Side-chain replacements in a minibinder against TnpB

The target was the IS66 family insertion sequence element accessory protein TnpB, from Erysipelotrichaceae.

Target sequence: MKLVRDDVRLYLITGTVDMRMGIDGYIAVVQNRLHMNVFDNSIFLFCNKDHSKLKMLYWDSTGFWLFYKRLEKGNHFKWIRDEENHSAVISEEQYGWLMQGLKIDQKRSIEAVSKKYA

Starting binder sequence: MPEPARLLLVLLAKFMVDIEGEGGLRGRFTLIFSARASEASRAEIRRVLAYVRDEHGVEIEEEED

This is the structural model for those sequences.
């Protein structure tokens, strides 16, 4: 299987979001709260308050998909807590670190994304 | 295979490889899809999820939004 969409961006939403919402709720967060383009070949990553739950919102040109991962008890993501920046673009390598429970050490990347969308 | 289902398979493969092959955080995956997804799209997604389960041993639950 060839990776067709190498240009898909990963946007990490740096705050916490209510995980009880459906797809339309996350669309509204992206569009209305963050003022971002939900259709722009991107995956938006959301985390709950205790960092045990991850949701990923994706538009595939025909519809929206929501990927949900719930960690086993006692585990948590090391989510970015930058309250000044609402989102950060992360690489596939940083995504891998996040999934291993490691910190994402990219302060400069976070600042650049904040300027773009502030 | 339609383009959206193929891209979904690629994305799921990345998630699984990062989790299972690299000592990633263990958890449960659920794919949540729109209630308006076509029957053909749903059938294709179910085949992809079954393939992933059989090839990588990772269960991905389905849920309609």
């Amino acid at each position: 299987m060839k990776l067709v969409r190498d240009d898909v961006r990963l946007y990490l939403i740096t705050g916490t979001v209510d995980m009880r919402m459906g797809i339309d709720g996350y669309i509204a967060v992206v569009q209305n709260r963050l003022h971002m383009n939900v259709f722009d070949n991107s995956i938006f990553l959301f985390c709950n308050k205790d960092h045990s739950k991850l949701k990923m919102l994706y538009w595939d040109s025909t519809g929206f998909w929501l990927f949900y991962k719930r960690l086993e008890k006692g585990n948590h993501f090391k989510w970015i807590r930058d309250e000044e920046n609402h989102s950060a673009v992360i690489s596939e390598e940083q995504y891998g670190w996040l999934m291993q429970g490691l910190k994402i050490d990219q302060k400069r990347s976070i600042e650049a994304v904040s300027k773009k969308y502030a | 295979m339609p383009e959206p289902a193929r891209l979904l398979l690629v994305l799921l493969a990345k998630f699984m490889v990062d989790i299972e092959g690299e000592g990633g955080l263990r958890g449960r995956f659920t794919l949540i899809f729109s209630a308006r997804a076509s029957e053909a799209s749903r059938a294709e997604i179910r085949r992809v999820l079954a393939y992933v389960r059989d090839e990588h041993g990772v269960e991905i639950e389905e849920e309609e939004d």

However plausible they look, all the structures and binding effects here were computed, not measured.

The first mutant carried R6I and I19D in the binder's first helix. R6 had no steady partner, while I19 rested against target K69. After these replacements, the binder showed a predicted loss in affinity relative to the running best, then the starting design. Its position on the target became uncertain. Aspartate near lysine might look attractive, but I19 probably covered the lysine's hydrocarbon stem, which a short, charged side chain does poorly.

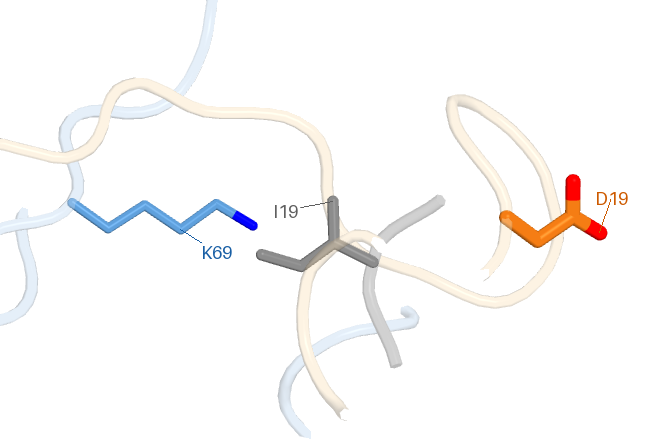
Binder I19D overlaid on the earlier pose near target K69, with the old side chain gray, the new one orange and the target blue. In every panel, a dashed line is a polar contact in that particular model; some don't hold up in repeat predictions, and the text doesn't count them.

The second mutant paired E22D, in the loop after that helix, with I32L in the first strand. E22 grazed target Q100, and I32 met target L66 through both packing and a backbone hydrogen bond. In summary, the prediction was a setback. No reliable pose emerged. Leucine suits a strand less well than beta-branched isoleucine, so the backbone pairing may have suffered.

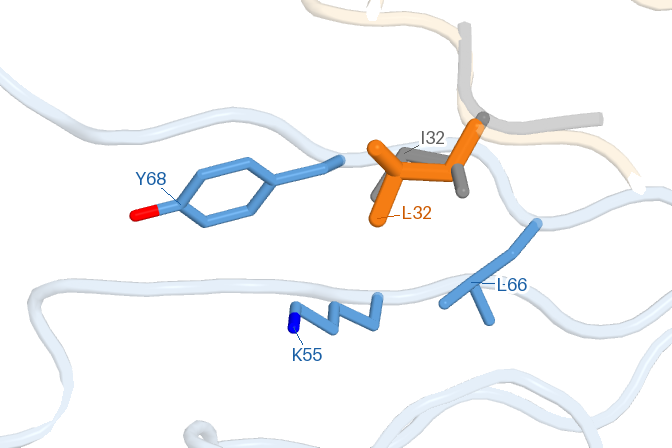
Binder I32L beside target K55, L66 and Y68.

Next came V10I in the first helix and R26Y in the loop. V10 touched target L3, while R26 lay against target E72 and bonded to it backbone to backbone. Against the target, this mutant was predicted to perform worse than the running best. It could not be placed with confidence. A bulky ring may have fitted the loop badly, though neither replacement was tested alone.

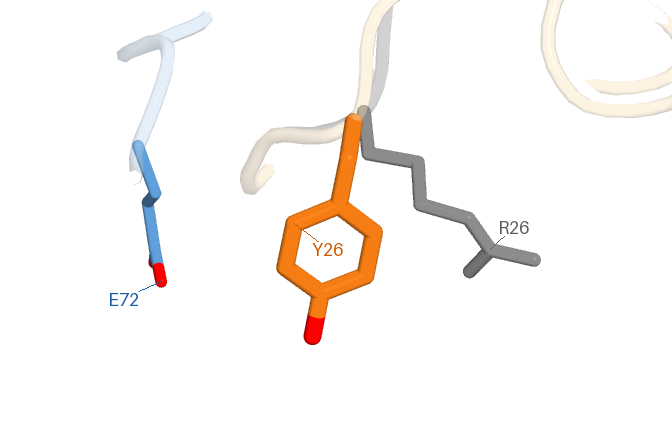
Binder R26Y beside target E72.

V10M and E22T changed the helix residue against target L3 and the loop residue brushing target Q100. They left the binder's modelled hold about as it was, and neither was kept. M10 had no steady partner and T22 still brushed Q100, suggesting that the contact with target L3 was dispensable.

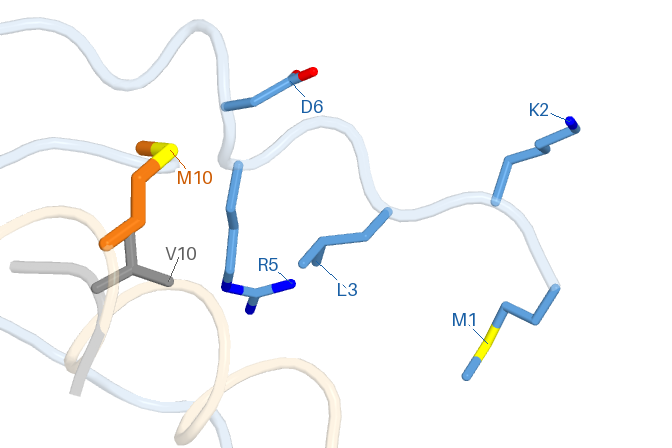
Binder V10M near target M1, K2, L3, R5 and D6.

L25T came with D65K at the binder's C-terminus. Loop residue L25 nestled among target L71, N75, F77, M99, Q100 and G101, with backbone hydrogen bonds to target K69 and M99. D65 touched target G22 and I23, bonding to the latter's backbone. With this pair, the predicted interaction was undermined. The pose was unresolved, but a small, polar threonine would plausibly fill leucine's largely greasy pocket poorly.

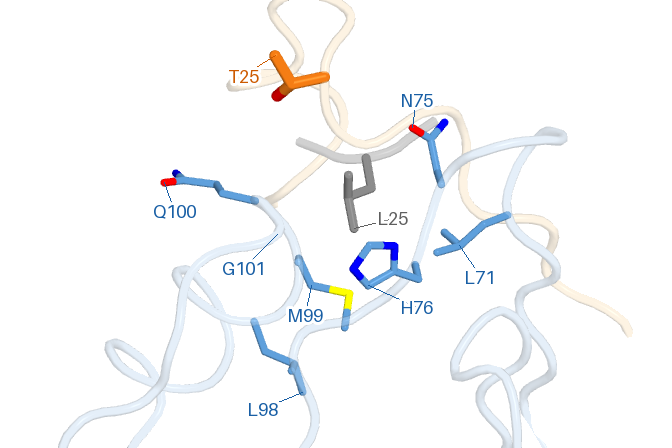
Binder L25T overlaid on the earlier pose near target L71, N75, M99 and Q100.

Another mutant combined P2S, D18S, L25A and A35P. Loop residues P2 and A35 had no steady contacts, helical D18 leaned on target Y95, and L25 occupied its pocket. Afterwards, the binder showed a large loss in computed affinity relative to the running best. No dependable placement was found. Alanine probably left the pocket mostly empty, although the other replacements could have added to the cost.

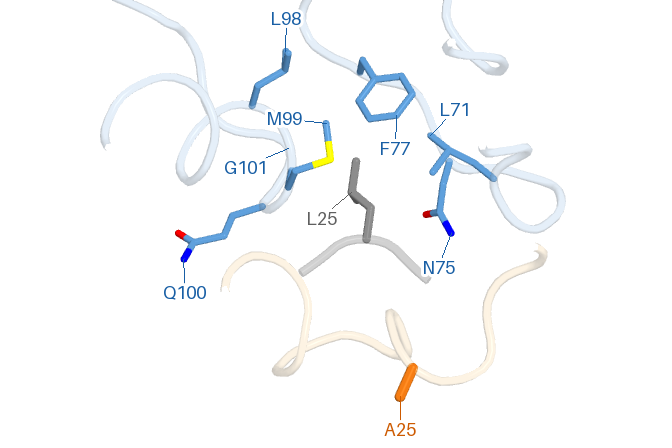
Binder L25A overlaid on the earlier pose near target L71, F77 and M99.

L25A was then paired with I32R, changing the pocket residue and the strand residue against target L66. The predicted result was a large setback. The model settled on no trustworthy pose. A plausible reading was that two hydrophobic contacts had been compromised together, one by shortening and one by charge.

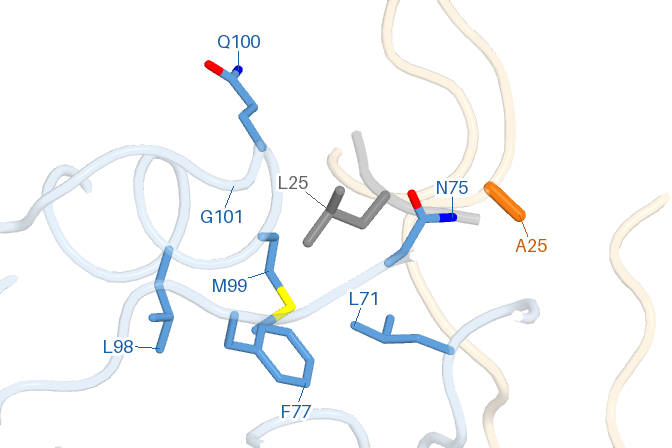
Binder L25A overlaid on the earlier pose among target L71, N75, F77 and L98 to G101.

E22F and D65N replaced the loop glutamate near target Q100 and the terminal aspartate on target G22 and I23. In the model, this mutant performed roughly on par with the running best, which remained the starting design. F22 only skimmed Q100. N65 kept touching target I23 but lost the G22 contact and the hydrogen bond. The terminus thus seemed tolerant, casting more suspicion on L25T in its earlier pairing with D65K.

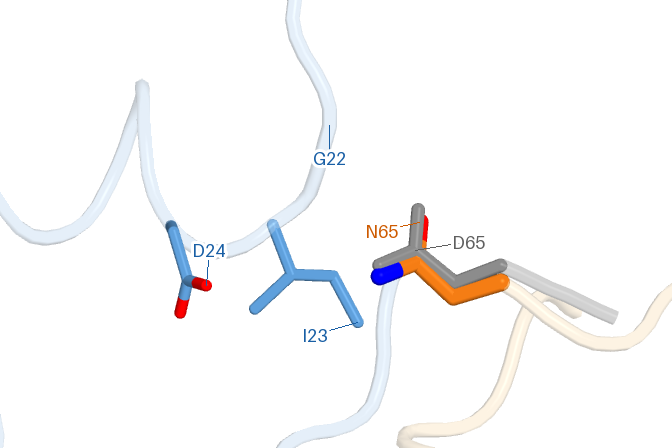
Binder D65N beside target G22, I23 and D24.

L7R in the first helix came with E22N in the loop. The old residues made only glancing contact, with target Y58 and Q100 respectively. The pair left the predicted hold tighter, and this mutant became the running best. R7 found no steady partner, N22 made a backbone hydrogen bond to target Q100, and binder L25 stopped packing against target M99. Asparagine readily adopts turn conformations and may have positioned the loop for that bond, but its contribution was not isolated.

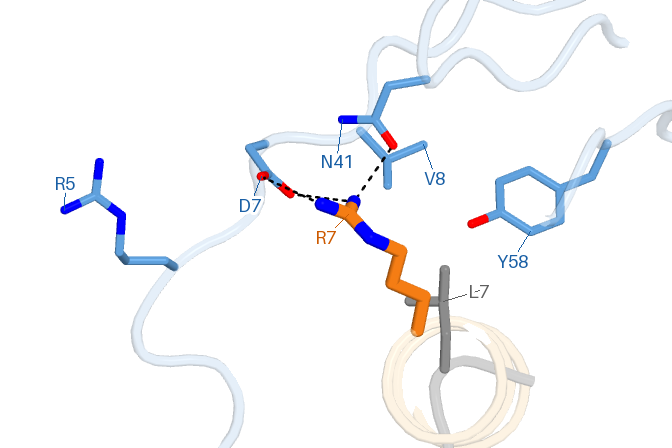
Binder L7R near target R5, D7, V8 and Y58.

On that background came K14R and F15W in the first helix, L25T in the loop and I45M in the second helix. K14 had no steady contact in this model, F15 met target Y95, L25 filled its pocket, and I45 touched target W65. Due to these replacements, the computed interaction was severely undermined. No reliable contacts could be read. L25T was again a suspect, and the larger ring at binder position 15 may have added crowding.

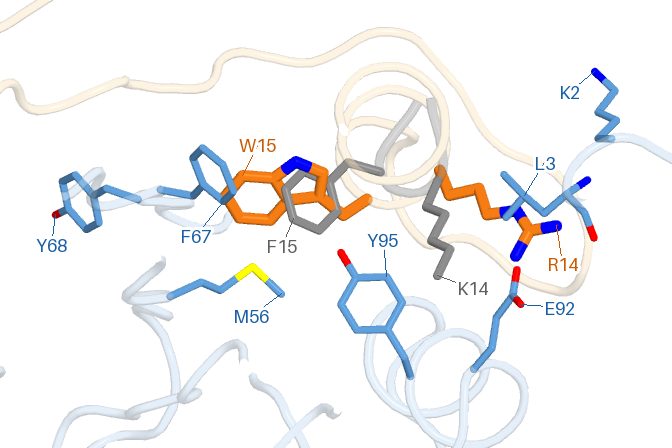
Binder F15W and K14R overlaid on the earlier pose near target M56, F67, E92 and Y95.

R7L restored the original leucine where arginine lacked a steady partner, while R26N changed the loop residue bonded to target E72. After both, the binder showed a large predicted loss in affinity against the running best. Its placement was uncertain. Because the starting design had accommodated L7, disturbance of the loop by N26 seemed the likelier cause.

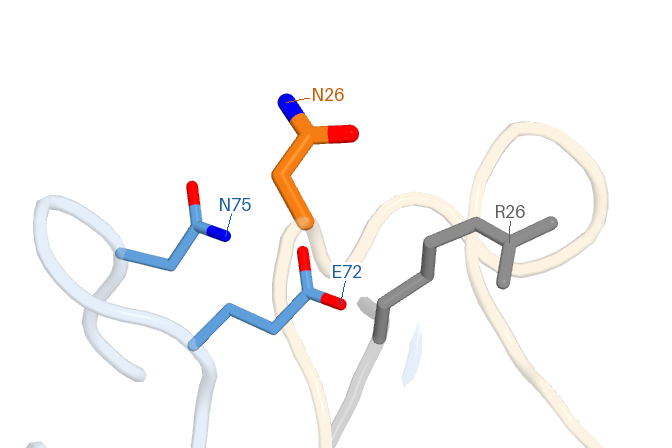
Binder R26N overlaid on the earlier pose near target E72 and N75.

N22F and L25V both lay in the loop, where N22 bonded to target Q100 and L25 reached target L71 and F77. The computed verdict was a setback. The binder shifted, F22 had no steady contact, and V25 merely grazed target N75. Binder R7 and L11 gained contacts, but R26 no longer packed against target E72. Valine is hydrophobic too, so the pocket apparently needed leucine's reach as well as its greasiness.

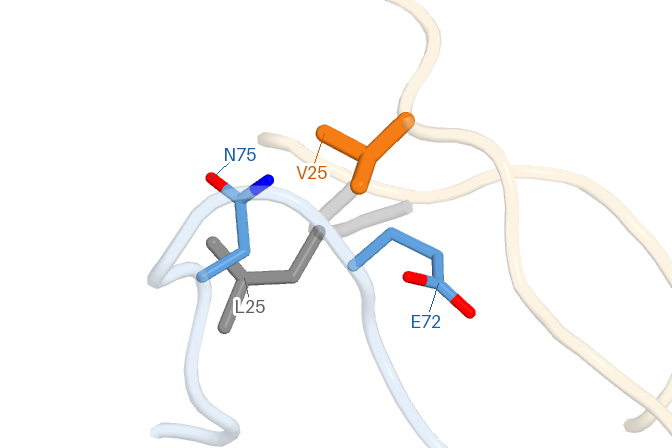
Binder L25V near target E72 and N75, with the old binder overlaid on the new pose.

R26K and G27L sat where the loop entered the strand. R26 contacted target E72, and G27 lightly touched target K69 through E72. This mutant was predicted to perform far worse than the running best. It yielded no convincing pose. Since lysine preserved the charge, a reasonable guess was that leucine could not match glycine's small size or backbone freedom.

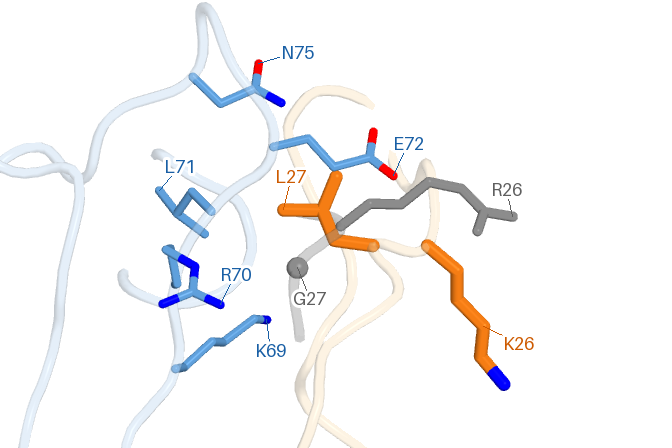
Binder G27L and R26K overlaid on the earlier pose near target K69 to E72 and N75.

F29W and F33L changed two strand residues, which rested on target K69 and W65 respectively. They left the modelled hold much tighter, and both were carried forward. In a shifted pose, W29 reached target M56, Y68, K69 and M99, while L33 had no steady contact. Binder L8 gained target W65 and binder K14 formed a salt bridge with target E92, although binder R7 approached the like-charged target R5. The broad indole probably filled hydrophobic space that phenylalanine had left open, but the two replacements were not separated.

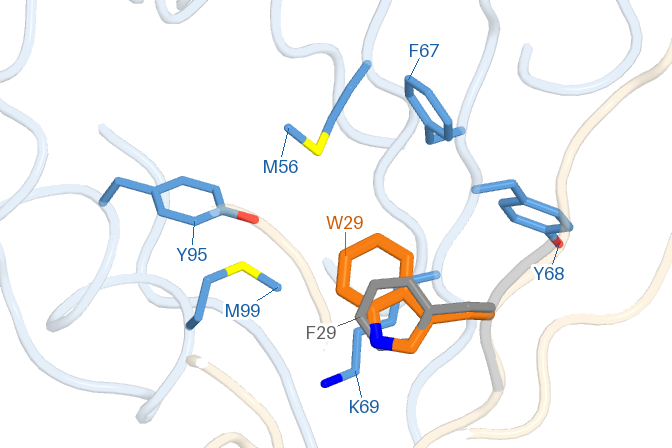
Binder F29W among target M56, F67, Y68, K69, Y95 and M99.

R7K, L8P and M16A in the first helix were combined with L31K in the strand. R7 now contacted target R5, D60 and S61, L8 and L31 both lay on target W65 and F67, and M16 touched F67. After these replacements, predicted affinity fell far below that of the running best. The binder moved: K7 and A16 only grazed the target, P8 met target Y58, and K31 made a backbone bond to target Y68. Binder F15 also lost contacts. Proline likely distorted the helix, while the target's aromatic patch lost much of its hydrophobic cover.

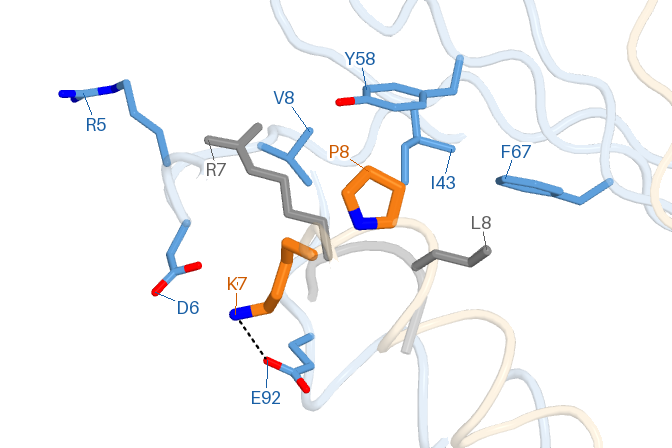
Binder R7K and L8P near target R5, D6, Y58 and F67, with the old binder overlaid on the new pose.

K14Q and E20A changed two first-helix residues that formed salt bridges, with target E72's neighbour along the strand, K69, in the case of E20, and with target E92 in the case of K14. The prediction amounted to a setback. Q14 still touched and hydrogen-bonded to target E92, whereas A20 had no steady partner. Charge pairing probably mattered at one or both sites.

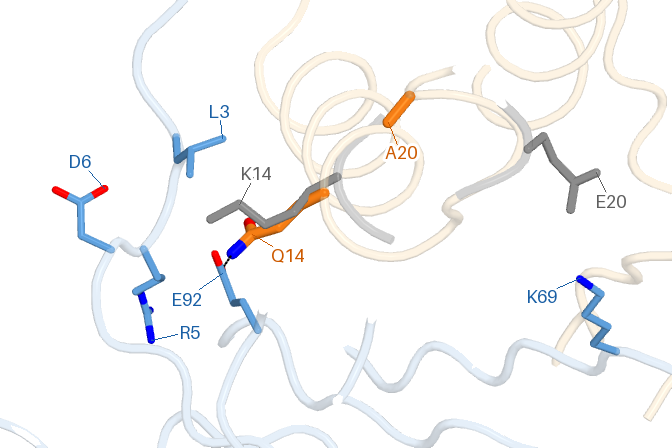
Binder K14Q and E20A with target E92 and K69.

V10R and R26P followed. Helical V10 now touched target R5, and loop residue R26 held target E72 through packing, a backbone bond and a salt bridge. Against the target, this mutant was predicted to perform better than the running best, and it took that place. R10 had no steady contact. P26 gave up the salt bridge but kept the other E72 contacts and added target N75. Proline may have fixed the loop in a useful shape, which tyrosine, asparagine and lysine could not do, though V10R may also have contributed.

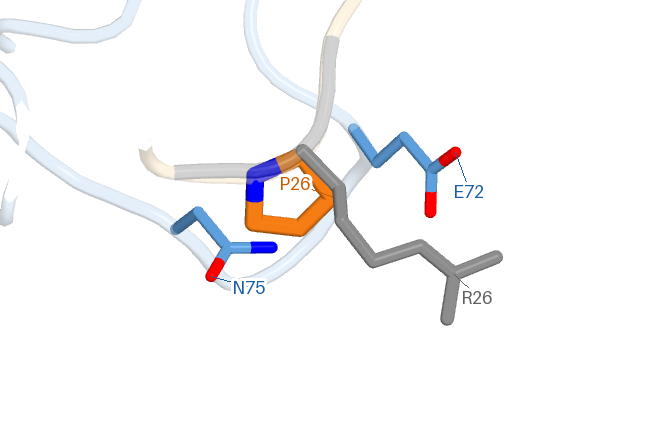
Binder R26P beside target E72 and N75.

M16L, I32T, V48T and E63A came together. Helical M16 touched target F67, strand residue I32 paired with target L66, V48 in the second helix had no steady partner, and E63 near the terminus brushed target Y68. The set left the predicted hold tighter and was kept. L16 stayed on F67, T32 retained only the backbone bond, and T48 and A63 made no steady contacts. Binder R7 gained target Y58 and D60, and binder W29 gained target F67. Threonine, unlike leucine or arginine, preserved the strand's beta-branching, which may explain why it was tolerated, but the contacts did not single out a cause for the gain.

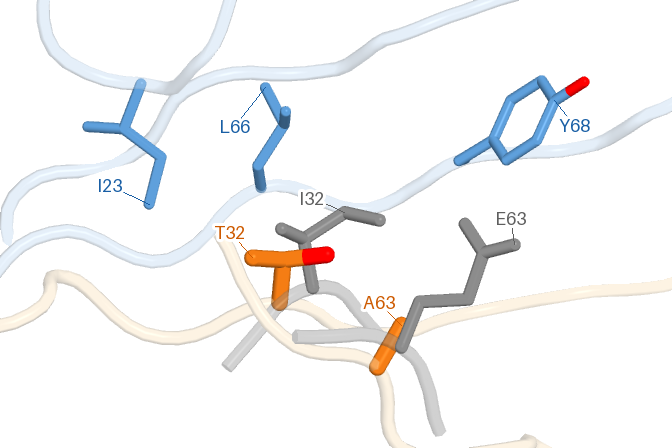
Binder I32T and E63A near target I23, L66 and Y68.

That mutant was the overall best, with a confidently modelled interface and far better predicted binding than the start. It carried L7R, V10R, M16L, E22N, R26P, F29W, I32T, F33L, V48T and E63A.

Final binder sequence: MPEPARRLLRLLAKFLVDIEGNGGLPGRWTLTLSARASEASRAEIRRTLAYVRDEHGVEIEEAED

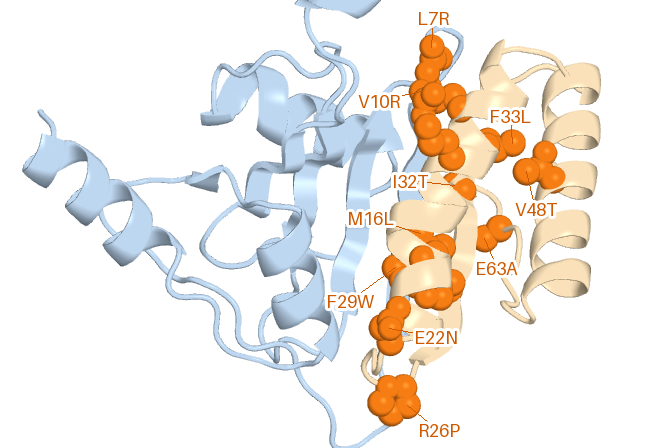
The whole final complex, with the target pale blue, the binder pale orange and the side chains that differ from the start as orange spheres.

Overall, the predictions favored a binder whose residues 26 to 34 paired backbone to backbone along target E72 to F64. They favored hydrophobic cover for target W65 and F67 from binder L8, L12, L16 and L31, with binder F15 against target L10, I43 and Y95. The best designs had a large aromatic at binder position 29, reaching target M56 and M99, and leucine at 25 in the pocket by target L71 and F77. Around that core, the favored binder had asparagine at 22, proline at 26, glycine at 27 and a beta-branched residue at 32, with a positive charge at 14 facing target E92 and a negative one at 20 facing target K69.

Because replacements always came in groups, these individual preferences remained inferences. With that caution, the predictions argued against shortening binder L25, adding bulk at 27, putting charge at 19 or 31, placing proline within the first helix, or removing both salt bridges.